# Substitutions in an antibody against a Campylobacter cyclophilin domain protein

A lone tryptophan, the only one in the target sequence, marks this site on a cyclophilin domain protein from Campylobacter. Around it lie tyrosines, phenylalanines, prolines and acidic side chains. The binder is an antibody Fv.

Target sequence: MKIVFITQSGKVFATLNDSKISRDFYSLLPLKIELKDYAGAEKYAKLARPLDIRDEPSTDGKKGDISYFAPWGNFVIYYKNQPFYEGIIRLGRFDGDFNAVINSKNVEIKVVK

Starting design: VH: EVQLQQSGAELVKPGASVKLSCTASGFNFYIETIHWVKQRPEQGLEWIGRILPFLRSVKYDPKFQGKATITADTSSNSAYLQLSSLTSEDTAVYYCSRRAYGSGSDYWGQGTLVTVSA VL: DIQMTQSPSSLSASLGGKVTITCKASQDINKNLAWYQHKPGKGPRLLIHYASTLAPGIPSRFSGSGSGRDYSFSISNLEPEDIATYYCLQSLLLSTFGGGTKLEIK

Structure prediction before any mutation:
């Protein structure tokens, strides 16, 4: 499933996994979100509702990952590698350079048809 | 101020069971991971398992499956470790610990001594 | 499950010296490794997480490195308070401590 981030600096494309949680996230689009920084490694935003996390494995956070942190209800973008932690669930990844997203405070996320 | 207050020392007989408690304050117990660790003087540290109350997720080291049962009660902000079919190998200090997301910080309870003696 | 082989099991060193401790994982743990200090009568103390990142309040004379299966931990400018047992802990999916290294200072 292809999505796009609309920023002041341009469009940035990403690909979501073919998983139940990724389809649940996809169903929320379009979204307008304010990205906050965590630990100098992540951009995050709280989602308006929890995602369906049934049967989803926990992962680490790799640079370029688009993830969900279930305990906080957060949409997460990793721009530095972070260790494994229970409750991190990968949704997808950016297709290439995503600096325009991590350098933006506000982004809009849309489906790509 | 994060605090993990563990229950008092236990003296128990072989073959019995014991249930240890770890009561949390100063953080959101429901969404934080609690770990249990066994410490024997000459054997070092062994990870027993973890619980994340939010997910109702419990994971164990394979060595402790069947020996240990980890539970949580969110109404009392407490995690529990139950040890069954006690032997002399279960004599140890048992720690609970909290590990925050973002991994720069953890906190340990004071430990609970369990002594298994005939 | 993942085994951790920690070496050496004990060390003796002089004040102001440097020591190095290693841990080898049975498989790639992708830097999901921490180093702990443990002193009698106290709970373990986190020194280093994610292979090389100092925990808050830990002096820079403690250091860690490594990737894949192979990890190292060093203490430089040894001080008397460094007398302790040191453990690596892998935390990829589950967790496993290394066997520990007792450090004595002569």
């Amino acid at each position: 499933m292809k999505i796009v981030f609309i920023t002041q600096s341009g469009k940035v494309f990403a690909t979501l996994n073919d998983s139940k949680i990724s389809r649940d996230f996809y169903s929320l689009l379009p979204l307008k979100i304010e990205l906050k920084d965590y630990a100098g490694a992540e951009k995050y935003a709280k989602l308006a509702r929890p995602l369906d996390i049934r049967d989803e494995p926990s992962t680490d956070g790799k640079k370029g990952d688009i993830s969900y942190f279930a305990p906080w209800g957060n949409f997460v973008i990793y721009y530095k590698n972070q260790p494994f932690y229970e409750g991190i669930i990968r949704l997808g990844r950016f297709d290439g350079d995503f600096n325009a997203v991590i350098n933006s405070k506000n982004v809009e996320i849309k489906v790509v048809k | 101020e994060v605090q993990l207050q563990q229950s008092g020392a236990e003296l128990v007989k072989p073959g019995a069971s014991v249930k240890l408690s770890c009561t949390a304050s100063g953080f959101n117990f429901y969404i934080e991971t609690i770990h249990w660790v066994k410490q024997r003087p000459e054997q070092g540290l062994e990870w027993i398992g973890r619980i994340l109350p939010f997910l109702r997720s419990v994971k164990y080291d394979p060595k402790f499956q069947g020996k240990a049962t980890i539970t949580a009660d969110t109404s009392s902000n407490s995690a529990y470790l139950q040890l069954s079919s006690l032997t002399s190998e279960d004599t140890a200090v048992y720690y609970c610990s909290r590990r925050a997301y973002g991994s720069g910080s953890d906190y340990w309870g004071q430990g609970t001594l369990v002594t298994v003696s005939a | 499950d993942i085994q951790m082989t920690q070496s050496p099991s004990s060390l003796s060193a002089s004040l102001g010296g440097k020591v190095t401790i290693t841990c080898k994982a049975s498989q790639d743990i992708n830097k999901n490794l921490a180093w702990y200090q443990h002193k009698p009568g106290k709970g373990p103390r986190l020194l280093i997480h994610y292979a090389s990142t100092l925990a808050p309040g830990i002096p820079s004379r403690f250091s860690g490195s490594g990737s894949g299966r192979d990890y190292s931990f060093s203490i430089s400018n040894l001080e008397p308070e460094d007398i302790a047992t040191y453990y690596c802990l892998q935390s990829l999916l589950l967790s496993t401590f290394g066997g520990g290294t007792k450090l004595e200072i002569k």

Every structure and binding verdict here comes from computation, not experiment. Binder residues are labelled heavy or light and numbered sequentially along each chain. Each candidate is built on, and compared with, the parent: the best design so far.

## Heavy G102->D

Is heavy G102->D good or bad for predicted binding?

Result: Bad, by a large margin. This CDR-H3 glycine only grazes target Y38, and with aspartate there the complex cannot be modelled reliably. A charged side chain may not fit, or the loop may need glycine's flexible backbone.

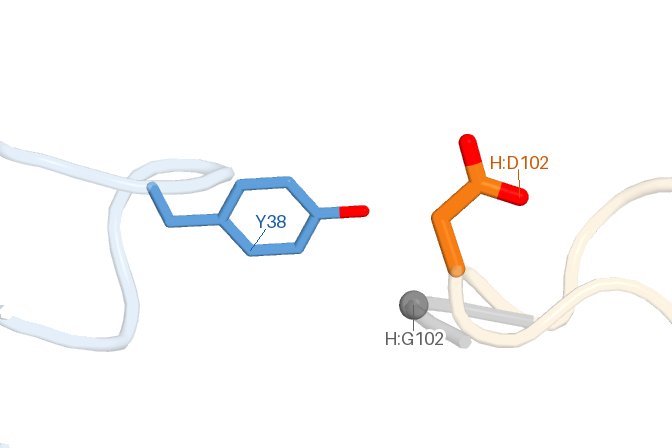
Heavy G102->D beside target Y38, with the old residue in gray, the new in orange and the target in blue. Each close-up shows one of several predicted models, with close polar atoms joined by dashes; the text follows the consensus of the predictions, so the two can differ.

## Heavy Y101->N / light S91->G

Is the heavy Y101->N / light S91->G candidate likely to gain or lose affinity?

Result: It is predicted to lose a great deal. Heavy Y101, in CDR-H3, nestles among target Y38, E42, F69, W72, Y85 and I88. Its side chain hydrogen-bonds to target E42 and Y78, and its backbone to target Y38. Light S91, in CDR-L3, merely brushes target F84. The candidate has no dependable pose. Losing the ring is the likelier cause, though the substitutions are not separated.

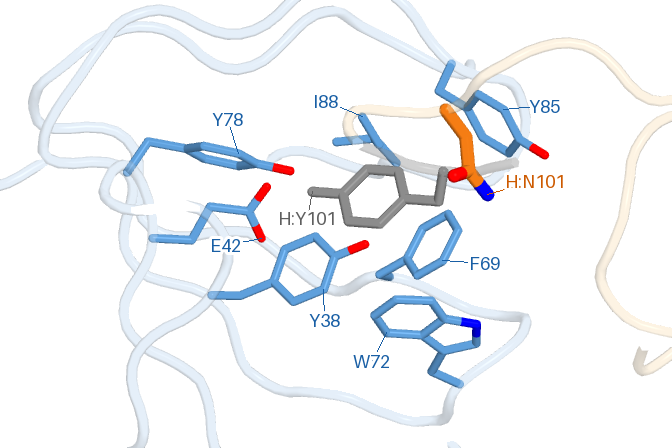
Heavy Y101->N overlaid on the parent's pose, with target Y38, E42, F69, W72, Y78, Y85 and I88.

## Heavy S105->R / light T53->S

What is the call on heavy S105->R / light T53->S: keep, cut or indifferent?

Result: Keep; predicted binding improves, and this becomes the parent. Neither heavy 105 in CDR-H3 nor light 53 in CDR-L2 holds a lasting contact with the target, before or after, so the contacts do not explain the gain.

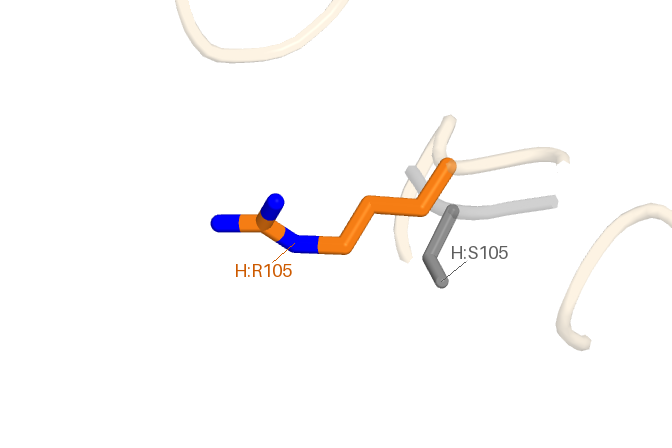
Heavy S105->R, with no target residue near enough to draw.

## Heavy G102->L / light N32->M

Good or bad for binding: heavy G102->L / light N32->M?

Result: Very bad, in the prediction. Heavy G102 now skims target Y38, A39 and Q82, while light N32 in CDR-L1 hydrogen-bonds to the backbone of target F84. No trustworthy complex emerges for the candidate. Leucine may crowd the loop, and methionine cannot reproduce the amide's hydrogen bond; either could be responsible.

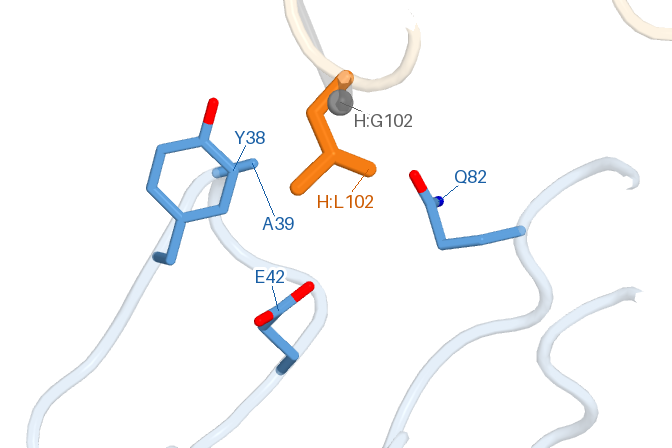
Heavy G102->L overlaid on the parent's pose, with target Y38, A39, E42 and Q82.

## Heavy G102->H / light N30->L

Should affinity rise or fall with heavy G102->H / light N30->L?

Result: It is expected to fall sharply. Histidine puts a ring where glycine lies close to target Y38, A39 and Q82. Leucine removes the CDR-L1 amide that hydrogen-bonds to target D60. The candidate's placement is uncertain, and crowding, the missing bond or both may be to blame.

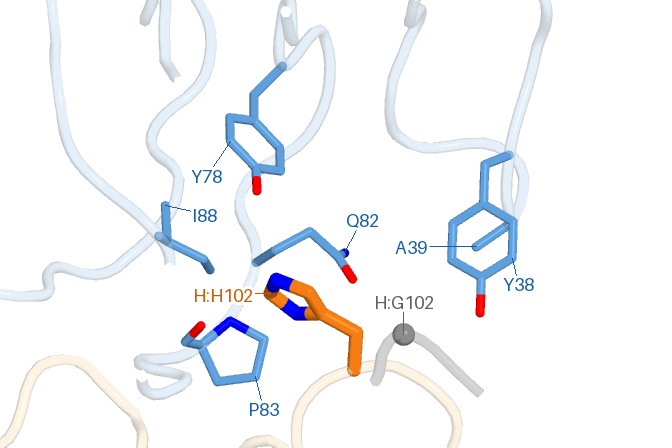
Heavy G102->H overlaid on the parent's pose, with target Y38, A39, Y78, Q82, P83 and I88.

## Heavy R50->H / light N30->W

Keep, cut or indifferent: heavy R50->H / light N30->W?

Result: Cut; modelled binding worsens greatly. Heavy R50 in CDR-H2 forms a salt bridge with target E86, and light N30 hydrogen-bonds to target D60. The candidate finds no convincing pose. Histidine, shorter and mostly uncharged, probably cannot maintain the bridge, while tryptophan brings bulk to a polar contact. Their separate costs are unknown.

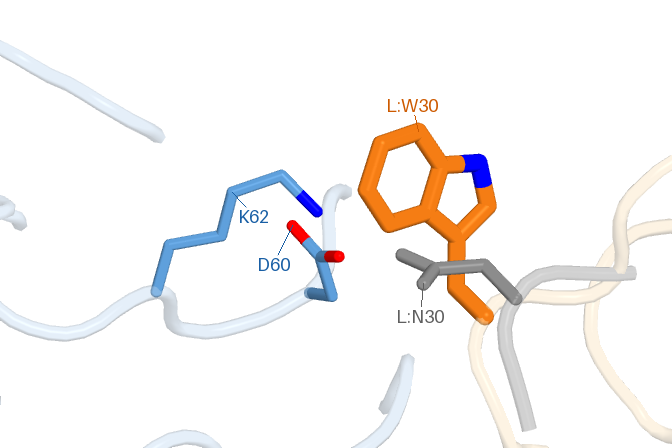
Light N30->W overlaid on the parent's pose, with target D60 and K62.

## Heavy G102->D on the current parent

On this parent, is heavy G102->D good or bad for binding?

Result: Bad again, with a large predicted loss. Glycine lightly touches target Y38, A39 and Q82, whereas aspartate leaves the pose unresolved. The same outcome on two parents suggests a local constraint on space or backbone shape.

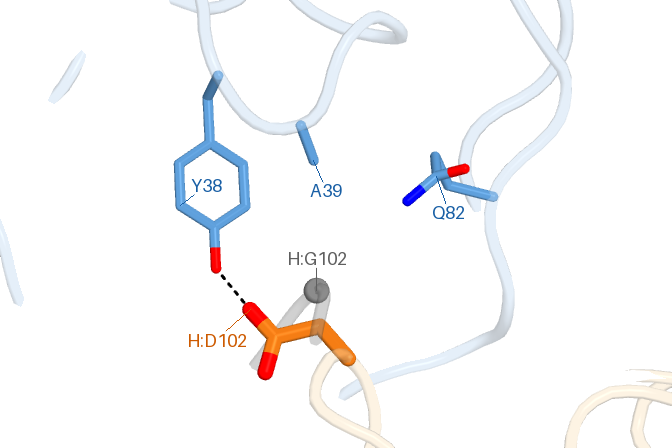
Heavy G102->D with target Y38, A39 and Q82.

## Heavy Y101->A

Is heavy Y101->A likely to gain or lose affinity?

Result: A large loss is predicted. Alanine removes both the ring lying against target Y38, E42, F69, Y85 and I88 and the hydroxyl bonding to target E42 and Y78. No reliable complex is found, plausibly because a methyl group leaves this largely aromatic pocket empty.

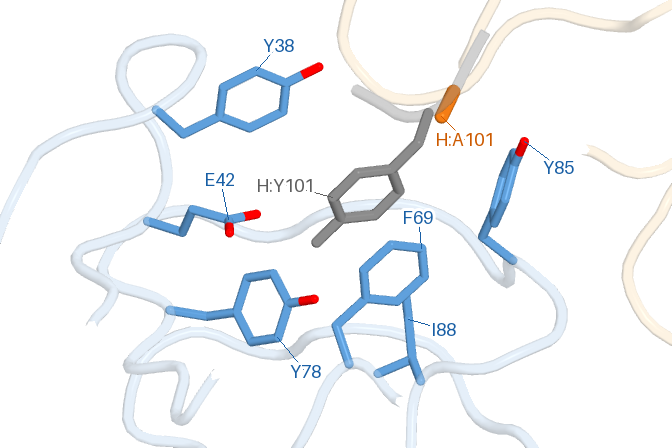
Heavy Y101->A overlaid on the parent's pose, with target Y38, E42, F69, Y78, Y85 and I88.

## Heavy L52->Y

What is the call on heavy L52->Y: keep, cut or indifferent?

Result: Cut; computed binding is far worse. This CDR-H2 leucine rests against target E86, the salt-bridge partner of heavy R50. With tyrosine, the antibody cannot be placed with confidence. The longer, rigid side chain may disturb the fit around that glutamate.

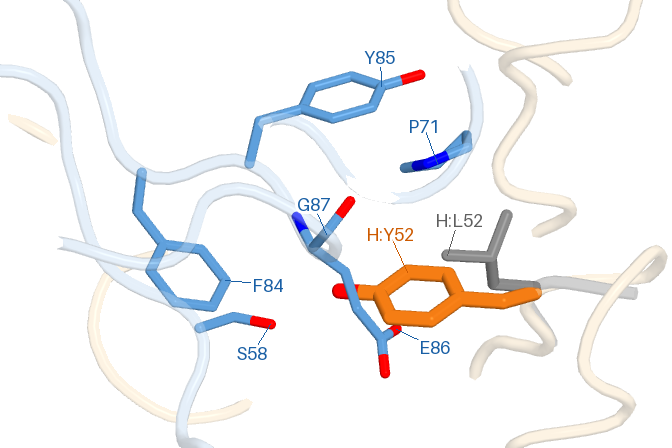
Heavy L52->Y overlaid on the parent's pose, with target S58, P71, F84, Y85, E86 and G87.

## Light S52->D

Good or bad for binding: light S52->D?

Result: Good, by prediction, and the substitution is carried forward. It adds a negative charge to CDR-L2, but neither serine nor aspartate consistently touches the target. The gain belongs to this substitution, although no contact accounts for it.

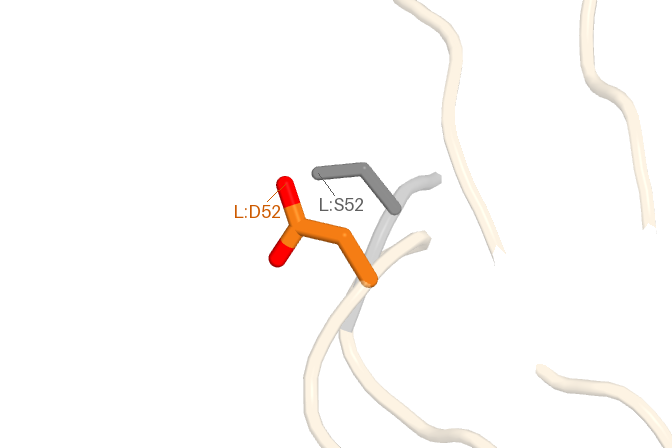
Light S52->D, with no target residue within drawing range.

## Heavy Y101->F

Should affinity rise or fall with heavy Y101->F?

Result: It is predicted to fall steeply. Phenylalanine keeps the ring and lacks only the hydroxyl that hydrogen-bonds to target E42 and Y78, yet the model no longer settles on a pose. Aromatic packing alone appears insufficient. A likely reason is that covering a carboxylate without offering it a hydrogen-bond donor is costly.

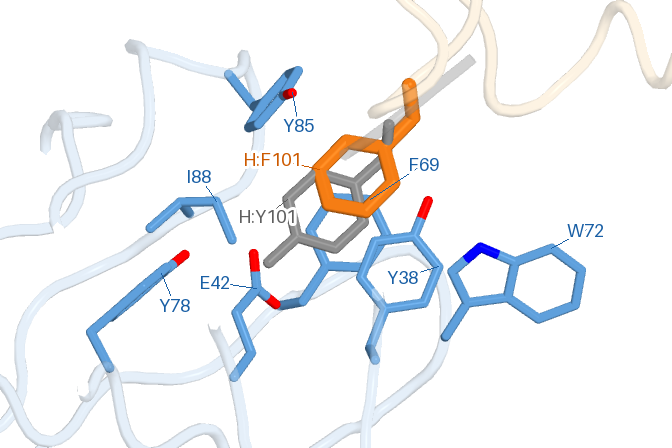
Heavy Y101->F with target Y38, E42, F69, W72, Y78, Y85 and I88.

## Heavy R50->I / light N32->W

Keep, cut or indifferent: heavy R50->I / light N32->W?

Result: Cut; expected binding is much weaker. Isoleucine has no charge to pair with target E86. Tryptophan replaces a small amide that sits against target P83 and bonds to the backbone of target F84. The candidate yields no credible pose, and either lost polar contact could explain that.

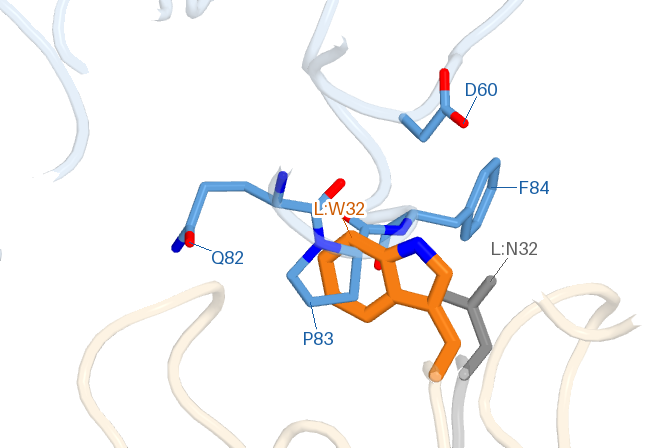
Light N32->W overlaid on the parent's pose, with target D60, Q82, P83 and F84.

## Heavy P53->Q / heavy V58->I

Is heavy P53->Q / heavy V58->I good or bad for binding?

Result: Good; predicted binding improves, and both join the parent. Neither CDR-H2 position steadily engages the target, before or after. Elsewhere, heavy G102 gains a backbone hydrogen bond to target Q82. The pair may subtly change how the antibody sits, but neither substitution can be credited alone.

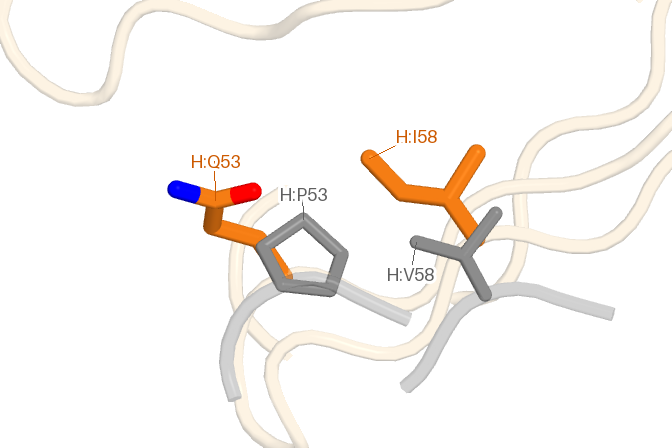
Heavy P53->Q / heavy V58->I, with no target residue close enough to show.

## Heavy Y101->F / light L92->M

Is heavy Y101->F / light L92->M likely to gain or lose affinity?

Result: It is expected to lose heavily. The hydroxyl serving target E42 and Y78 disappears again, while light L92 in CDR-L3 has only a glancing contact with target F84 to give up. The pose is unreliable. Phenylalanine alone produces a similar loss on an earlier parent, and methionine offers no rescue.

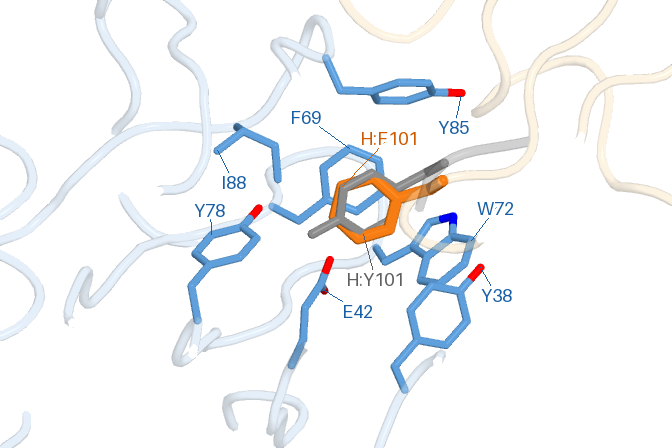
Heavy Y101->F among target Y38, E42, F69, W72, Y78, Y85 and I88.

## Heavy F29->I

What is the call on heavy F29->I: keep, cut or indifferent?

Result: Keep; modelled binding improves, making this the parent. Neither the ring nor its smaller, branched replacement makes a persistent target contact. An effect on the shape of CDR-H1 is possible, but the contacts give no explanation.

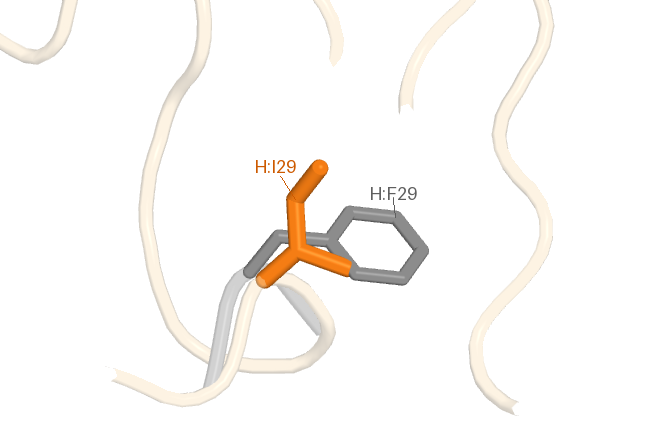
Heavy F29->I, with no target residue near enough to draw.

## Light L93->F

Good or bad for binding: light L93->F?

Result: Neither; predicted binding is about the same, and the parent stays. The CDR-L3 leucine leans on target F84, whereas phenylalanine makes no stable contact. Placing one aromatic ring near another does not guarantee stacking.

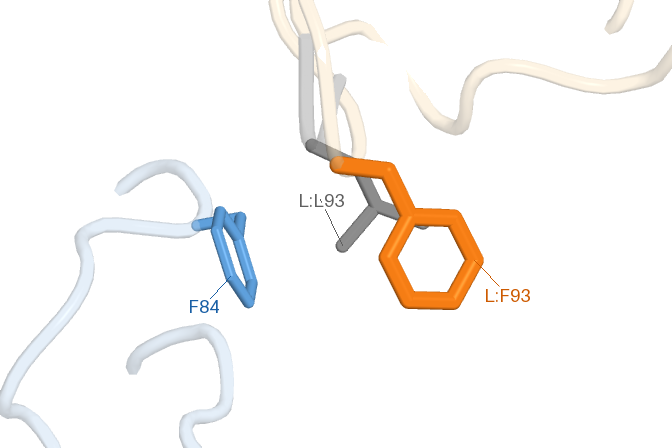
Light L93->F with target F84.

## Heavy L52->Y / heavy S103->N

Should affinity rise or fall with heavy L52->Y / heavy S103->N?

Result: It is predicted to fall. Tyrosine keeps leucine's contact with target E86 and also reaches target P71 and Y85. In CDR-H3, heavy S103 only grazes target Y38 and A39, while asparagine hydrogen-bonds to that tyrosine. Heavy T33 also gains a hydrogen bond to target Y85.

However, heavy S57 loses its hydrogen bond to target E86, heavy E32 its packing against target W72, and light L93 its contact with target F84. The new contacts seem to come at the expense of the existing fit. The loss is milder than with heavy L52->Y alone, but the parent differs too, so asparagine cannot be credited.

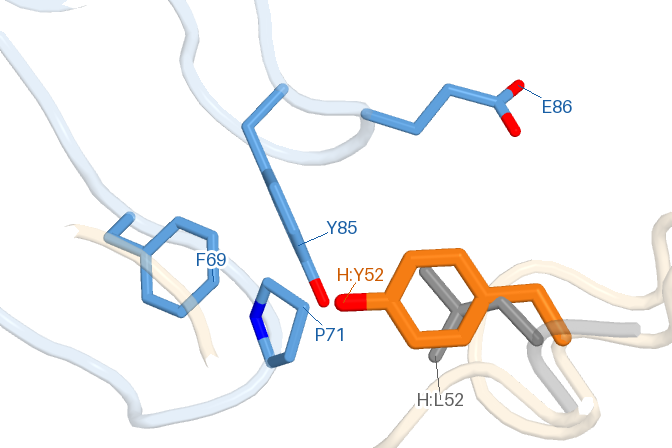
Heavy L52->Y with target F69, P71, Y85 and E86.

## Light L93->I

Keep, cut or indifferent: light L93->I?

Result: Indifferent; computed binding is roughly flat, so leucine stays. Isoleucine branches closer to the backbone and does not sustain the packing against target F84. Since phenylalanine also gives up that contact without evident cost, it probably contributes little.

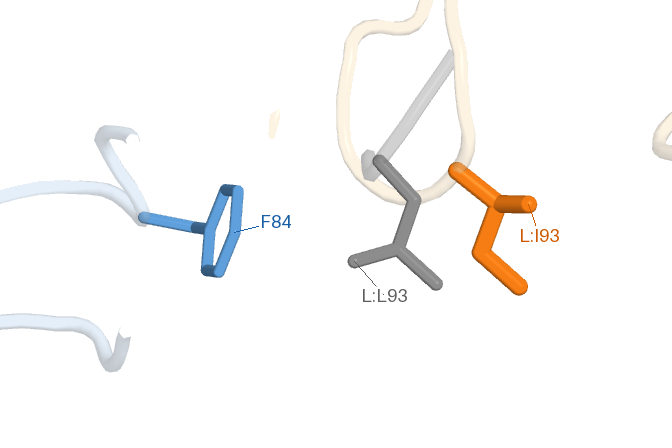
Light L93->I with target F84.

## What this target wants from a binder

The best design carries heavy F29->I / P53->Q / V58->I / S105->R and light S52->D / T53->S. Its predicted binding is far better than the starting design's, and its interface is modelled with confidence.

Final design: VH: EVQLQQSGAELVKPGASVKLSCTASGFNIYIETIHWVKQRPEQGLEWIGRILQFLRSIKYDPKFQGKATITADTSSNSAYLQLSSLTSEDTAVYYCSRRAYGSGRDYWGQGTLVTVSA VL: DIQMTQSPSSLSASLGGKVTITCKASQDINKNLAWYQHKPGKGPRLLIHYADSLAPGIPSRFSGSGSGRDYSFSISNLEPEDIATYYCLQSLLLSTFGGGTKLEIK

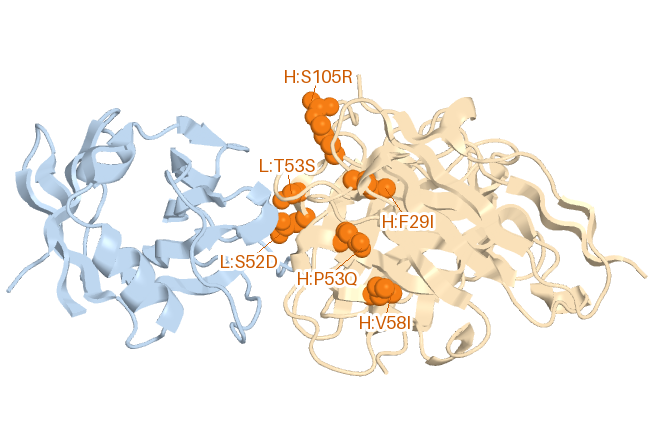
The final complex, with the target in pale blue, the binder in pale orange and side chains that differ from the start as orange spheres.

Above all, the predictions favor tyrosine at heavy 101, with a ring for the aromatic pocket and a hydroxyl for target E42 and Y78. Beside it they favor glycine at heavy 102, whose backbone bonds to target Q82.

Around target E86, they favor leucine over tyrosine at heavy 52 and, apparently, a long, positive arginine at heavy 50. A small amide at light 32 seems to suit the backbone of target F84. Those last two positions are changed only in pairs, so the evidence is weaker.

Contacts never varied here complete the interface. Heavy I31, E32 and F54 cover target A70 to W72, heavy L55 and S57 meet target E86, the heavy R99 backbone bonds to target Y85, and light Y50 lies along target N81 to P83. Light 93 tolerates both hydrophobic alternatives tried.

The predictions argue against removing the heavy Y101 hydroxyl, giving heavy 102 a side chain, or adding bulk and removing positive charge beside target E86. They favor preserving that core and varying loop positions outside steady contact with the target, where every predicted gain here arises.